# Side-chain swaps in a minibinder against a Rieske protein

The target was the Rieske (2Fe-2S) protein from a Nitrospirota bacterium.

Target sequence: MRRARRAAEVQGVQPAGRDCHRQALGVCRVIFLAKAAEIPDGARKLIQVNGISVALFHHEGRFYALNNACPHRQGPLIRGVLESWGEGPVCAVRCPMHGWKFDLATGDSHGRPENATVYPLIRQNDELYIEL

Starting binder sequence: LRYLFDLLPFDKNGEVTAKDLARALLPIVDEMLKKNPGDKEARDDFEFLKEMSNNPKIKYDKELAQFVFDDMLSQQ

Modelled complex:
């Protein structure tokens, strides 16, 4: 298993929300998550990085990284069913505990009081990284 | 109460369908709603379970089913 700490050494910081400078207050947290080839399209993987459980989904050619803990009562989103919002494309995950649904790209729950946490993904060739 | 969990029809792989899990939980949540009709969370749980009671394809292993069971029993 690849160690997350190795990937976490690629860092930078964006002061004022613009860019990452090595000199400003330390580093950007860009953490290695997985090799893309390890998660074929339609697959998913639960990955532990930096004390966080990340639910990684490969869905219709795109990767999505969410905090695995459902914001409602911490149900495991990695165990959820991928669903649509009605008749549209499949783009959400339904938590198995109480059926809250969350958009894979945004975490939006469409009317529930809380949203899922989505981590931005950066892909460099076959390697996937998240920003914390 | 917990004896109802032991009566769930787990298959050889230790899994139960969402349908059967929901059918076991529905009467419990229904009673909670009768005691507190304004409980929005119990109402949402009831509607979710009704939807699940028609879904024989989704499976829950014993650990996840236990977690759901315990969580819903603790809501009062």
């Amino acid at each position: 298993m690849r160690r997350a700490r190795r990937a976490a050494e690629v860092q930078g910081v964006q002061p004022a929300g613009r860019d990452c400078h090595r000199q400003a207050l330390g580093v950007c947290r860009v953490i290695f998550l997985a090799k893309a080839a390890e998660i074929p399209d339609g697959a998913r993987k639960l990955i532990q990085v930096n004390g966080i459980s990340v639910a990684l989904f490969h869905h219709e050619g795109r990767f999505y990284a969410l905090n695995n803990a459902c914001p409602h009562r911490q149900g495991p989103l990695i165990r959820g069913v991928l669903e649509s919002w009605g008749e549209g494309p499949v783009c959400a995950v339904r938590c198995p505990m109480h059926g809250w649904k969350f958009d894979l790209a945004t975490g939006d729950s469409h009317g529930r009081p809380e949203n899922a946490t989505v981590y931005p993904l950066i892909r460099q060739n076959d390697e996937l990284y998240i920003e914390l | 109460l917990r004896y109802l969990f032991d009566l769930l029809p787990f298959d050889k792989n230790g899994e139960v369908t969402a349908k059967d899990l929901a059918r076991a939980l529905l009467p419990i949540v229904d009673e909670m709603l009768k005691k507190n009709p304004g409980d929005k969370e119990a109402r949402d749980d009831f509607e979710f379970l009704k939807e699940m009671s028609n879904n024989p394809k989704i499976k829950y292993d014993k650990e996840l089913a236990q977690f759901v069971f315990d969580d819903m029993l603790s809501q009062q």

All structures and effects on binding described here were predicted by computation rather than measured.

## 1. Glutamate 41 to lysine

The first candidate changed glutamate 41 to lysine in the binder's third helix, where the glutamate hydrogen-bonded to the target's His72. It came out behind the starting design in the prediction and was dropped. The binder could no longer be placed reliably on the target. Lysine cannot accept a hydrogen bond as glutamate does, and its positive charge may have been unwelcome near the target's Arg73.

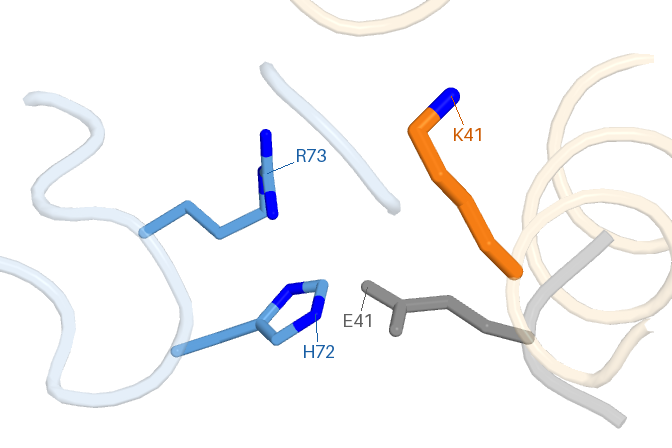
Glutamate 41 to lysine, overlaid on the earlier pose, with the old side chain in gray, the new one in orange and the target's His72 and Arg73 in blue. Throughout, dashed lines are the polar contacts of just the one model drawn; only those that persist from model to model count as bonds in the text.

## 2. Phenylalanine 48 to leucine

In the same helix, Phe48 lay against the target's His98 and Gly99. With leucine in its place, predicted affinity was far lower, and the starting design remained the running best. No dependable binding arrangement emerged, so the cause was uncertain. A branched, nonpolar side chain may have fitted this target loop poorly while offering no polar interaction in return.

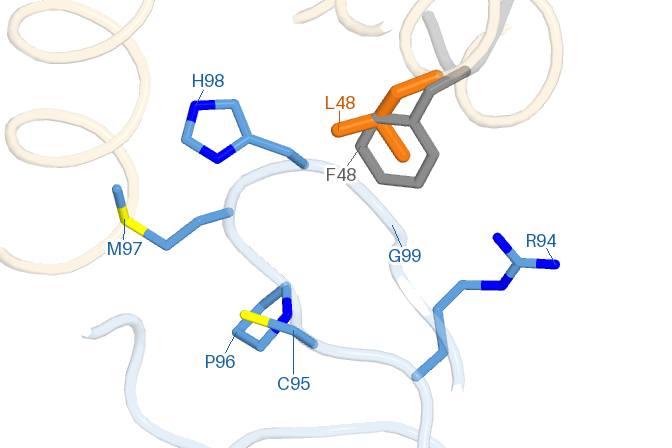
Phenylalanine 48 to leucine, overlaid on the earlier pose beside target residues Arg94 through Gly99.

## 3. Leucine 64 to alanine

Leu64, in the binder's fourth helix, nestled against the target's Pro76, Arg79 and Pro96. Swapping it for alanine was predicted to be strongly deleterious, and leucine was kept. The model gave no trustworthy placement for this candidate. Proline rings and the hydrocarbon stem of arginine offer a nonpolar surface, which alanine's lone methyl group was probably too small to cover.

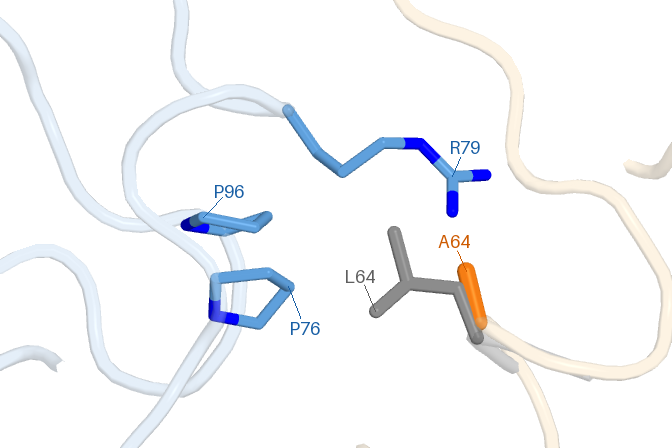
Leucine 64 to alanine, superimposed on the earlier pose with the target's Pro76, Arg79 and Pro96.

## 4. Phenylalanine 48 to asparagine

This candidate changed the binder's phenylalanine 48 to asparagine, again replacing the ring that touched the target's His98 and Gly99. It came out far ahead in the prediction and became the running best.

Asn48 still rested against His98. Elsewhere, the binder's Met52 gained contact with the target's Arg94 and Gly99, and the binder's Gln75 with the target's Arg73. A compact side chain may have let these residues settle closer. Size alone was an unlikely explanation, since leucine is similar in bulk, so the polar amide probably suited the histidine and exposed backbone of this loop.

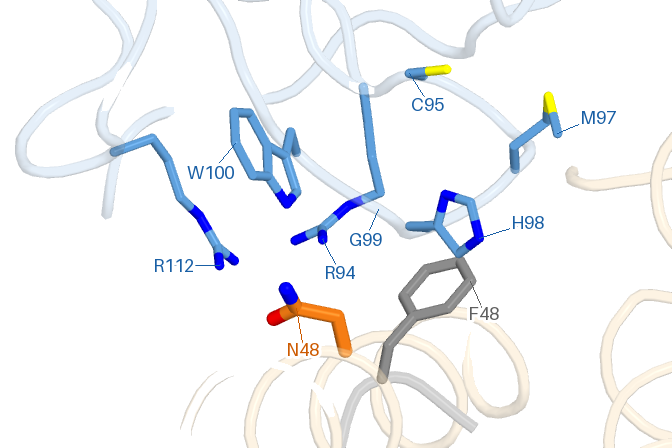
Phenylalanine 48 to asparagine, among target residues including Arg94, His98, Gly99 and Arg112.

## 5. Methionine 72 to tyrosine

Met72, in the binder's fourth helix, only grazed the target's His98. The swap to tyrosine was expected to enhance affinity, and it joined Asn48 in the running best. Tyr72 made fuller contact with His98, probably because a flat, rigid ring presented a broader surface to the histidine than a flexible methionine chain did.

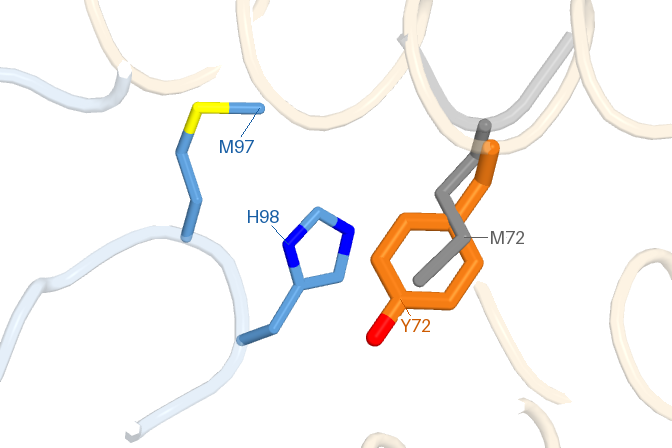
Methionine 72 to tyrosine, next to the target's Met97 and His98.

## 6. Glutamine 75 to aspartate

Near the end of the binder's fourth helix, Gln75 leaned on the target's Arg73. Changing it to aspartate was predicted to be roughly neutral, and the swap was not carried forward.

Despite their opposite charges, the shorter Asp75 scarcely reached Arg73. That arginine formed a salt bridge with the binder's Glu41 instead, while the binder's Met52 gained contact with the target's His98. The gains and the loss may have cancelled out.

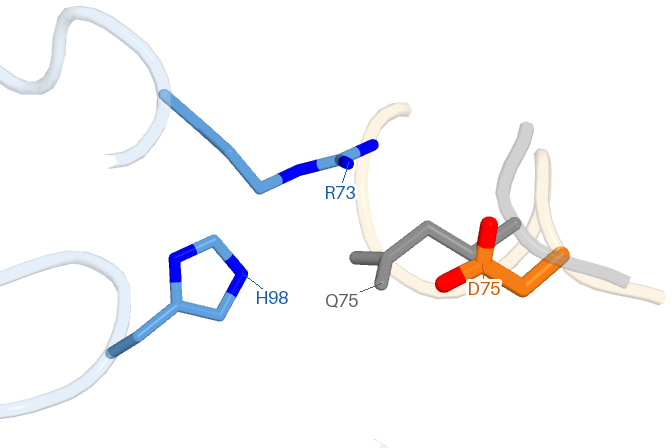
Glutamine 75 to aspartate, with the target's Arg73 and His98.

## 7. Glutamate 51 to lysine

Glu51, in the binder's third helix, formed a salt bridge with the target's Arg94. Predicted affinity was lower with lysine there, so the running best kept its glutamate. Lys51 found no lasting partner on the target. The likely cost was the loss of an ion pair, compounded by placing a positive charge near an arginine.

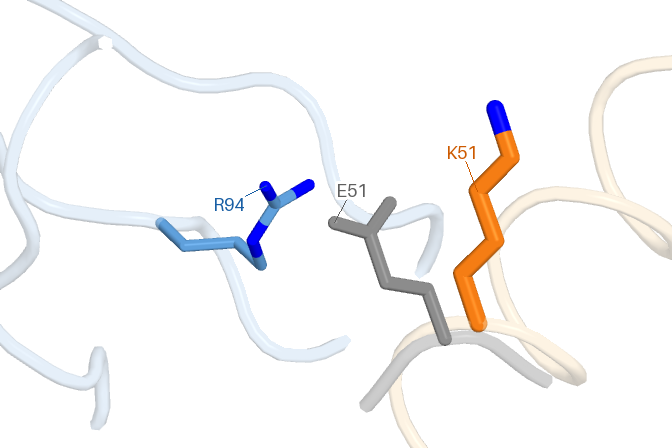
Glutamate 51 to lysine, shown with the target's Arg94.

## 8. Asparagine 48 to aspartate

In the running best, the binder's Asn48 now hydrogen-bonded to the backbone of the target's His98 and touched the adjoining Gly99. The candidate with aspartate at this position came out far behind in the prediction and was discarded.

Asp48 gave up both contacts for a salt bridge with the target's Arg112. The two side chains have nearly the same shape, but asparagine can donate a hydrogen bond, whereas charged aspartate cannot and is harder to strip of water. The site therefore appeared to prefer a neutral amide, even over a new ion pair.

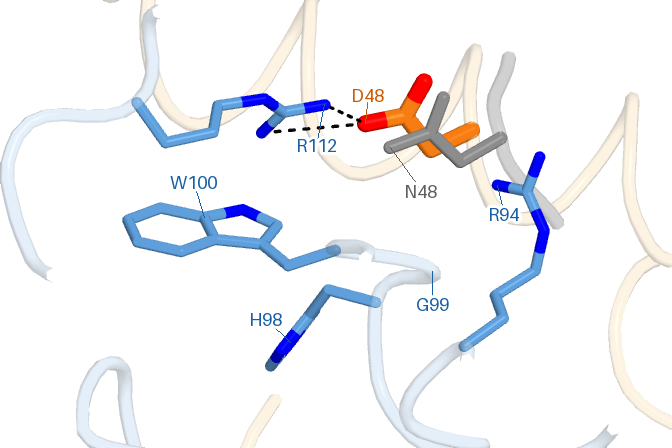
Asparagine 48 to aspartate, with the target's Arg94, His98, Gly99, Trp100 and Arg112.

## 9. Aspartate 71 to tyrosine

Asp71, in the binder's fourth helix, sat against the target's Arg73 and Met97, forming a salt bridge with that arginine and a hydrogen bond with the target's His98. Replacing it with tyrosine was expected to reduce affinity greatly, and the running best stood.

Tyr71 touched all three residues and hydrogen-bonded to Arg73, but its position no longer supplied the salt bridge or the bond to His98. The binder's Leu64, Val68 and Tyr72 also lost contact with the target's Pro76, Met97 and His98, respectively. New contacts from the binder's Glu41 to Arg73 and from its Asn48 to His98 evidently did not compensate. The bulky ring may have pushed its own helix out of position.

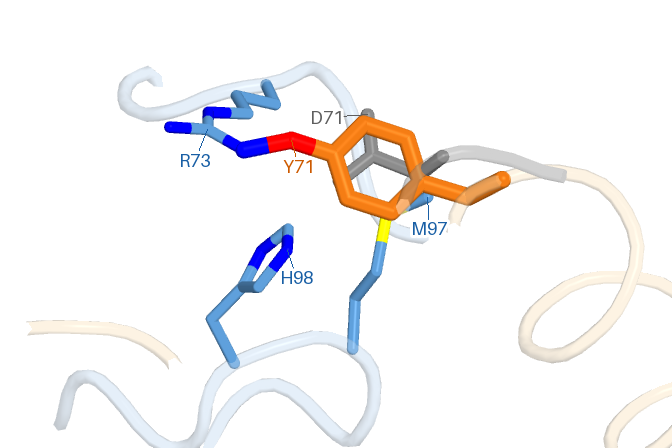
Aspartate 71 to tyrosine, beside the target's Arg73, Met97 and His98.

## 10. Leucine 49 to glycine

Leu49, in the binder's third helix, had no consistent contact with the target. The swap to glycine was predicted to be highly deleterious and was not adopted. The modelled complex was too uncertain to show contacts, but the damage plausibly lay within the binder. Glycine favors helices poorly and has no side chain to pack, so it may have loosened the helix that presented Asn48 and Glu51.

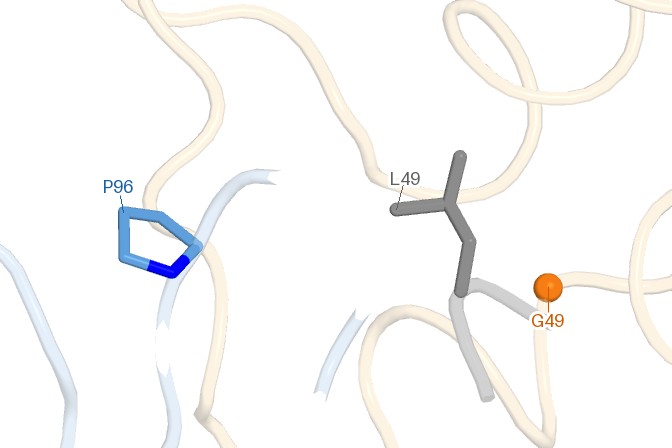
Leucine 49 to glycine, overlaid on the earlier pose with the target's Pro96.

## 11. Leucine 64 to glutamate

This candidate changed the binder's leucine 64 to glutamate, at the contact with the target's Pro76, Arg79 and Pro96. Predicted affinity was much lower than for the running best, and leucine stayed. No reliable pose was found. Although glutamate could in principle pair with Arg79, burying a charge against two prolines probably cost more than such a pairing could repay.

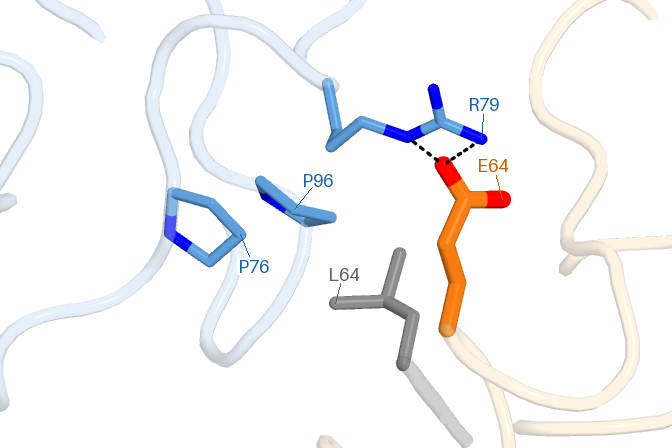
Leucine 64 to glutamate, with the target's Pro76, Arg79 and Pro96.

## 12. Leucine 64 to glutamine

The swap of leucine 64 to glutamine put an uncharged amide in place of the binder side chain that covered those same three target residues. This candidate finished far behind in the prediction and was set aside. Its position on the target was likewise unresolved. Taken with alanine and glutamate, it suggested that the patch needed both bulk and nonpolar character.

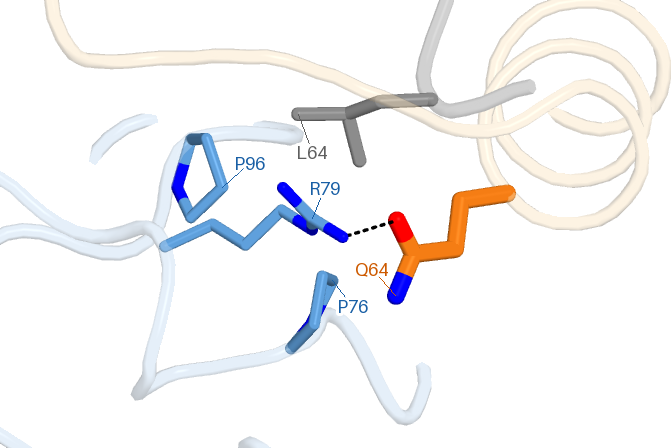
Leucine 64 to glutamine, shown with target residues Pro76, Arg79 and Pro96.

## 13. Arginine 43 to lysine

Arg43, in the binder's third helix, made no persistent contact with the target. Changing it to lysine was predicted to be beneficial, and the candidate became the running best, retaining Asn48 and Tyr72. Lys43 carried the same charge and had no regular target partner either, so the contacts did not explain the gain.

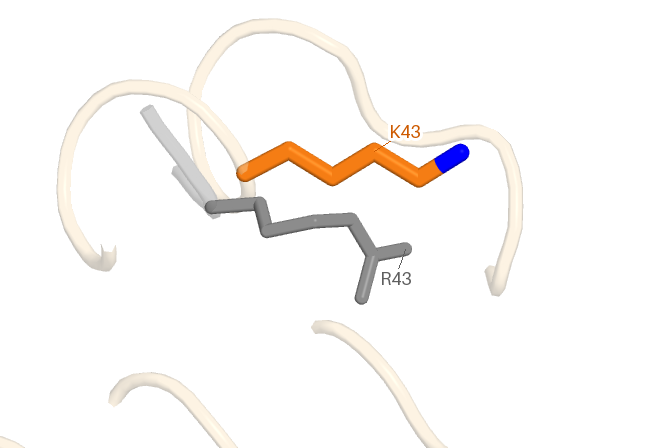
Arginine 43 to lysine, with no target residue near enough to be drawn.

## 14. Tyrosine 72 to leucine

In the running best, the binder's Tyr72 lay against the target's His98 and also hydrogen-bonded to the backbone of the target's Met97. Leucine at this position was expected to reduce affinity sharply, so tyrosine was retained.

Leu72 had no stable hold on the target, and the binder's Gln75 lost a hydrogen bond to His98. Since methionine had also done less well, nonpolar bulk seemed insufficient here. Tyrosine probably contributed through its reach, its ring and its hydroxyl group, although these swaps did not separate them.

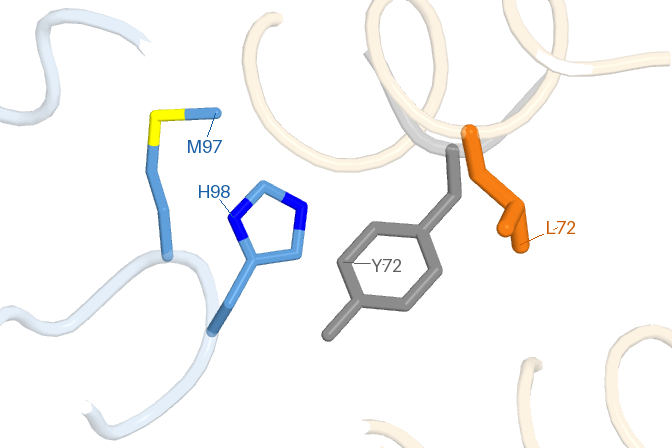
Tyrosine 72 to leucine, alongside the target's Met97 and His98.

## 15. Aspartate 71 to glutamine

Here the binder's aspartate 71 was changed to glutamine, replacing the acid that engaged the target's Arg73, Met97 and His98. The candidate came out behind in the prediction, leaving the running best unchanged.

Gln71 kept only the contact with Met97. The target's Arg73 instead formed a salt bridge with the binder's Glu41 and a hydrogen bond with its Gln75, which may have softened the loss. Together with the tyrosine result, this pointed to a preference for a short, negatively charged side chain linking Arg73 and His98.

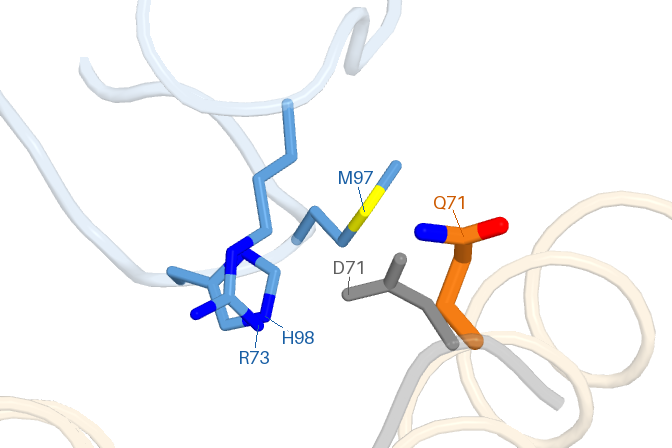
Aspartate 71 to glutamine, with the target's Arg73, Met97 and His98.

## 16. Aspartate 61 to isoleucine

Asp61, in the binder's second strand, formed a salt bridge with the target's Arg79. With isoleucine there, predicted affinity was far lower, and the swap was rejected.

Ile61 touched Arg79 but could not pair with its charge. The binder's Asp45 gained contact with the target's His98, while the binder's Asn55, Tyr72 and Gln75 lost their hydrogen bonds to the target's Glu83, Met97 and His98, respectively. Such scattered losses suggested that the salt bridge had helped to orient the whole binder.

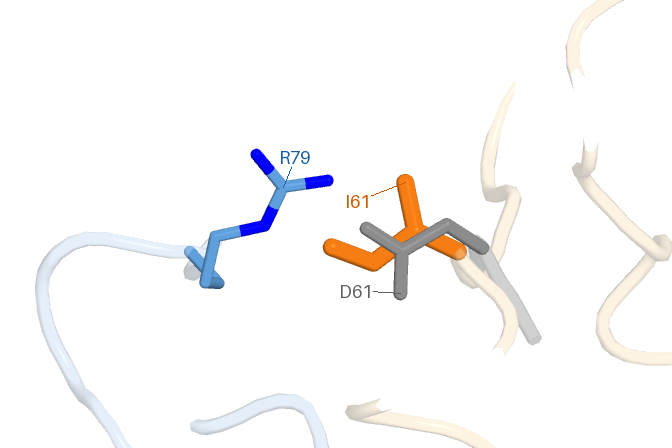
Aspartate 61 to isoleucine, next to the target's Arg79.

## What the predictions favored

The best design overall was candidate 13, which combined phenylalanine 48 to asparagine, methionine 72 to tyrosine and arginine 43 to lysine. It came out far ahead of the starting design in the prediction, and its interface was modelled with confidence.

Final binder sequence: LRYLFDLLPFDKNGEVTAKDLARALLPIVDEMLKKNPGDKEAKDDFENLKEMSNNPKIKYDKELAQFVFDDYLSQQ

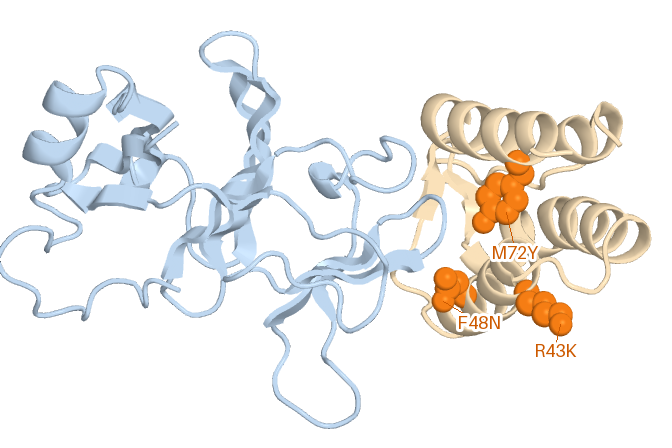
The whole final complex, with the target in pale blue, the binder in pale orange and the side chains that differ from the start as orange spheres.

The predictions favored a binder that gripped the target's loop from Pro96 to Gly99 with both polar and nonpolar side chains. Binder position 48 did best with a small neutral amide that could bond to the loop's backbone, and position 72 with a tyrosine against the target's His98. Position 64 called for a sizeable nonpolar residue, here leucine, over the target's Pro76 and Pro96. The binder's Met52, Tyr60, Phe67 and Val68 also lined the loop, but were never varied.

Around this center, the predictions favored acids facing the target's arginines: binder Glu51 with Arg94, Asp61 with Arg79 and Asp71 with Arg73. The untested binder residue Asp44 paired similarly with the target's Arg112. At binder position 41, beside the target's His72, glutamate was preferred to lysine. Among binder residues without regular target contacts, Leu49 appeared to support the fold, and Lys43 helped for reasons that remained unclear.

The swaps to avoid, on these predictions, were those that reversed or removed the tested acidic charges, made position 64 small or polar, put leucine at 48 or 72, or put glycine in the helix at 49. Extra negative charge was no general remedy, since aspartate was predicted to be about neutral at position 75 and strongly deleterious at position 48.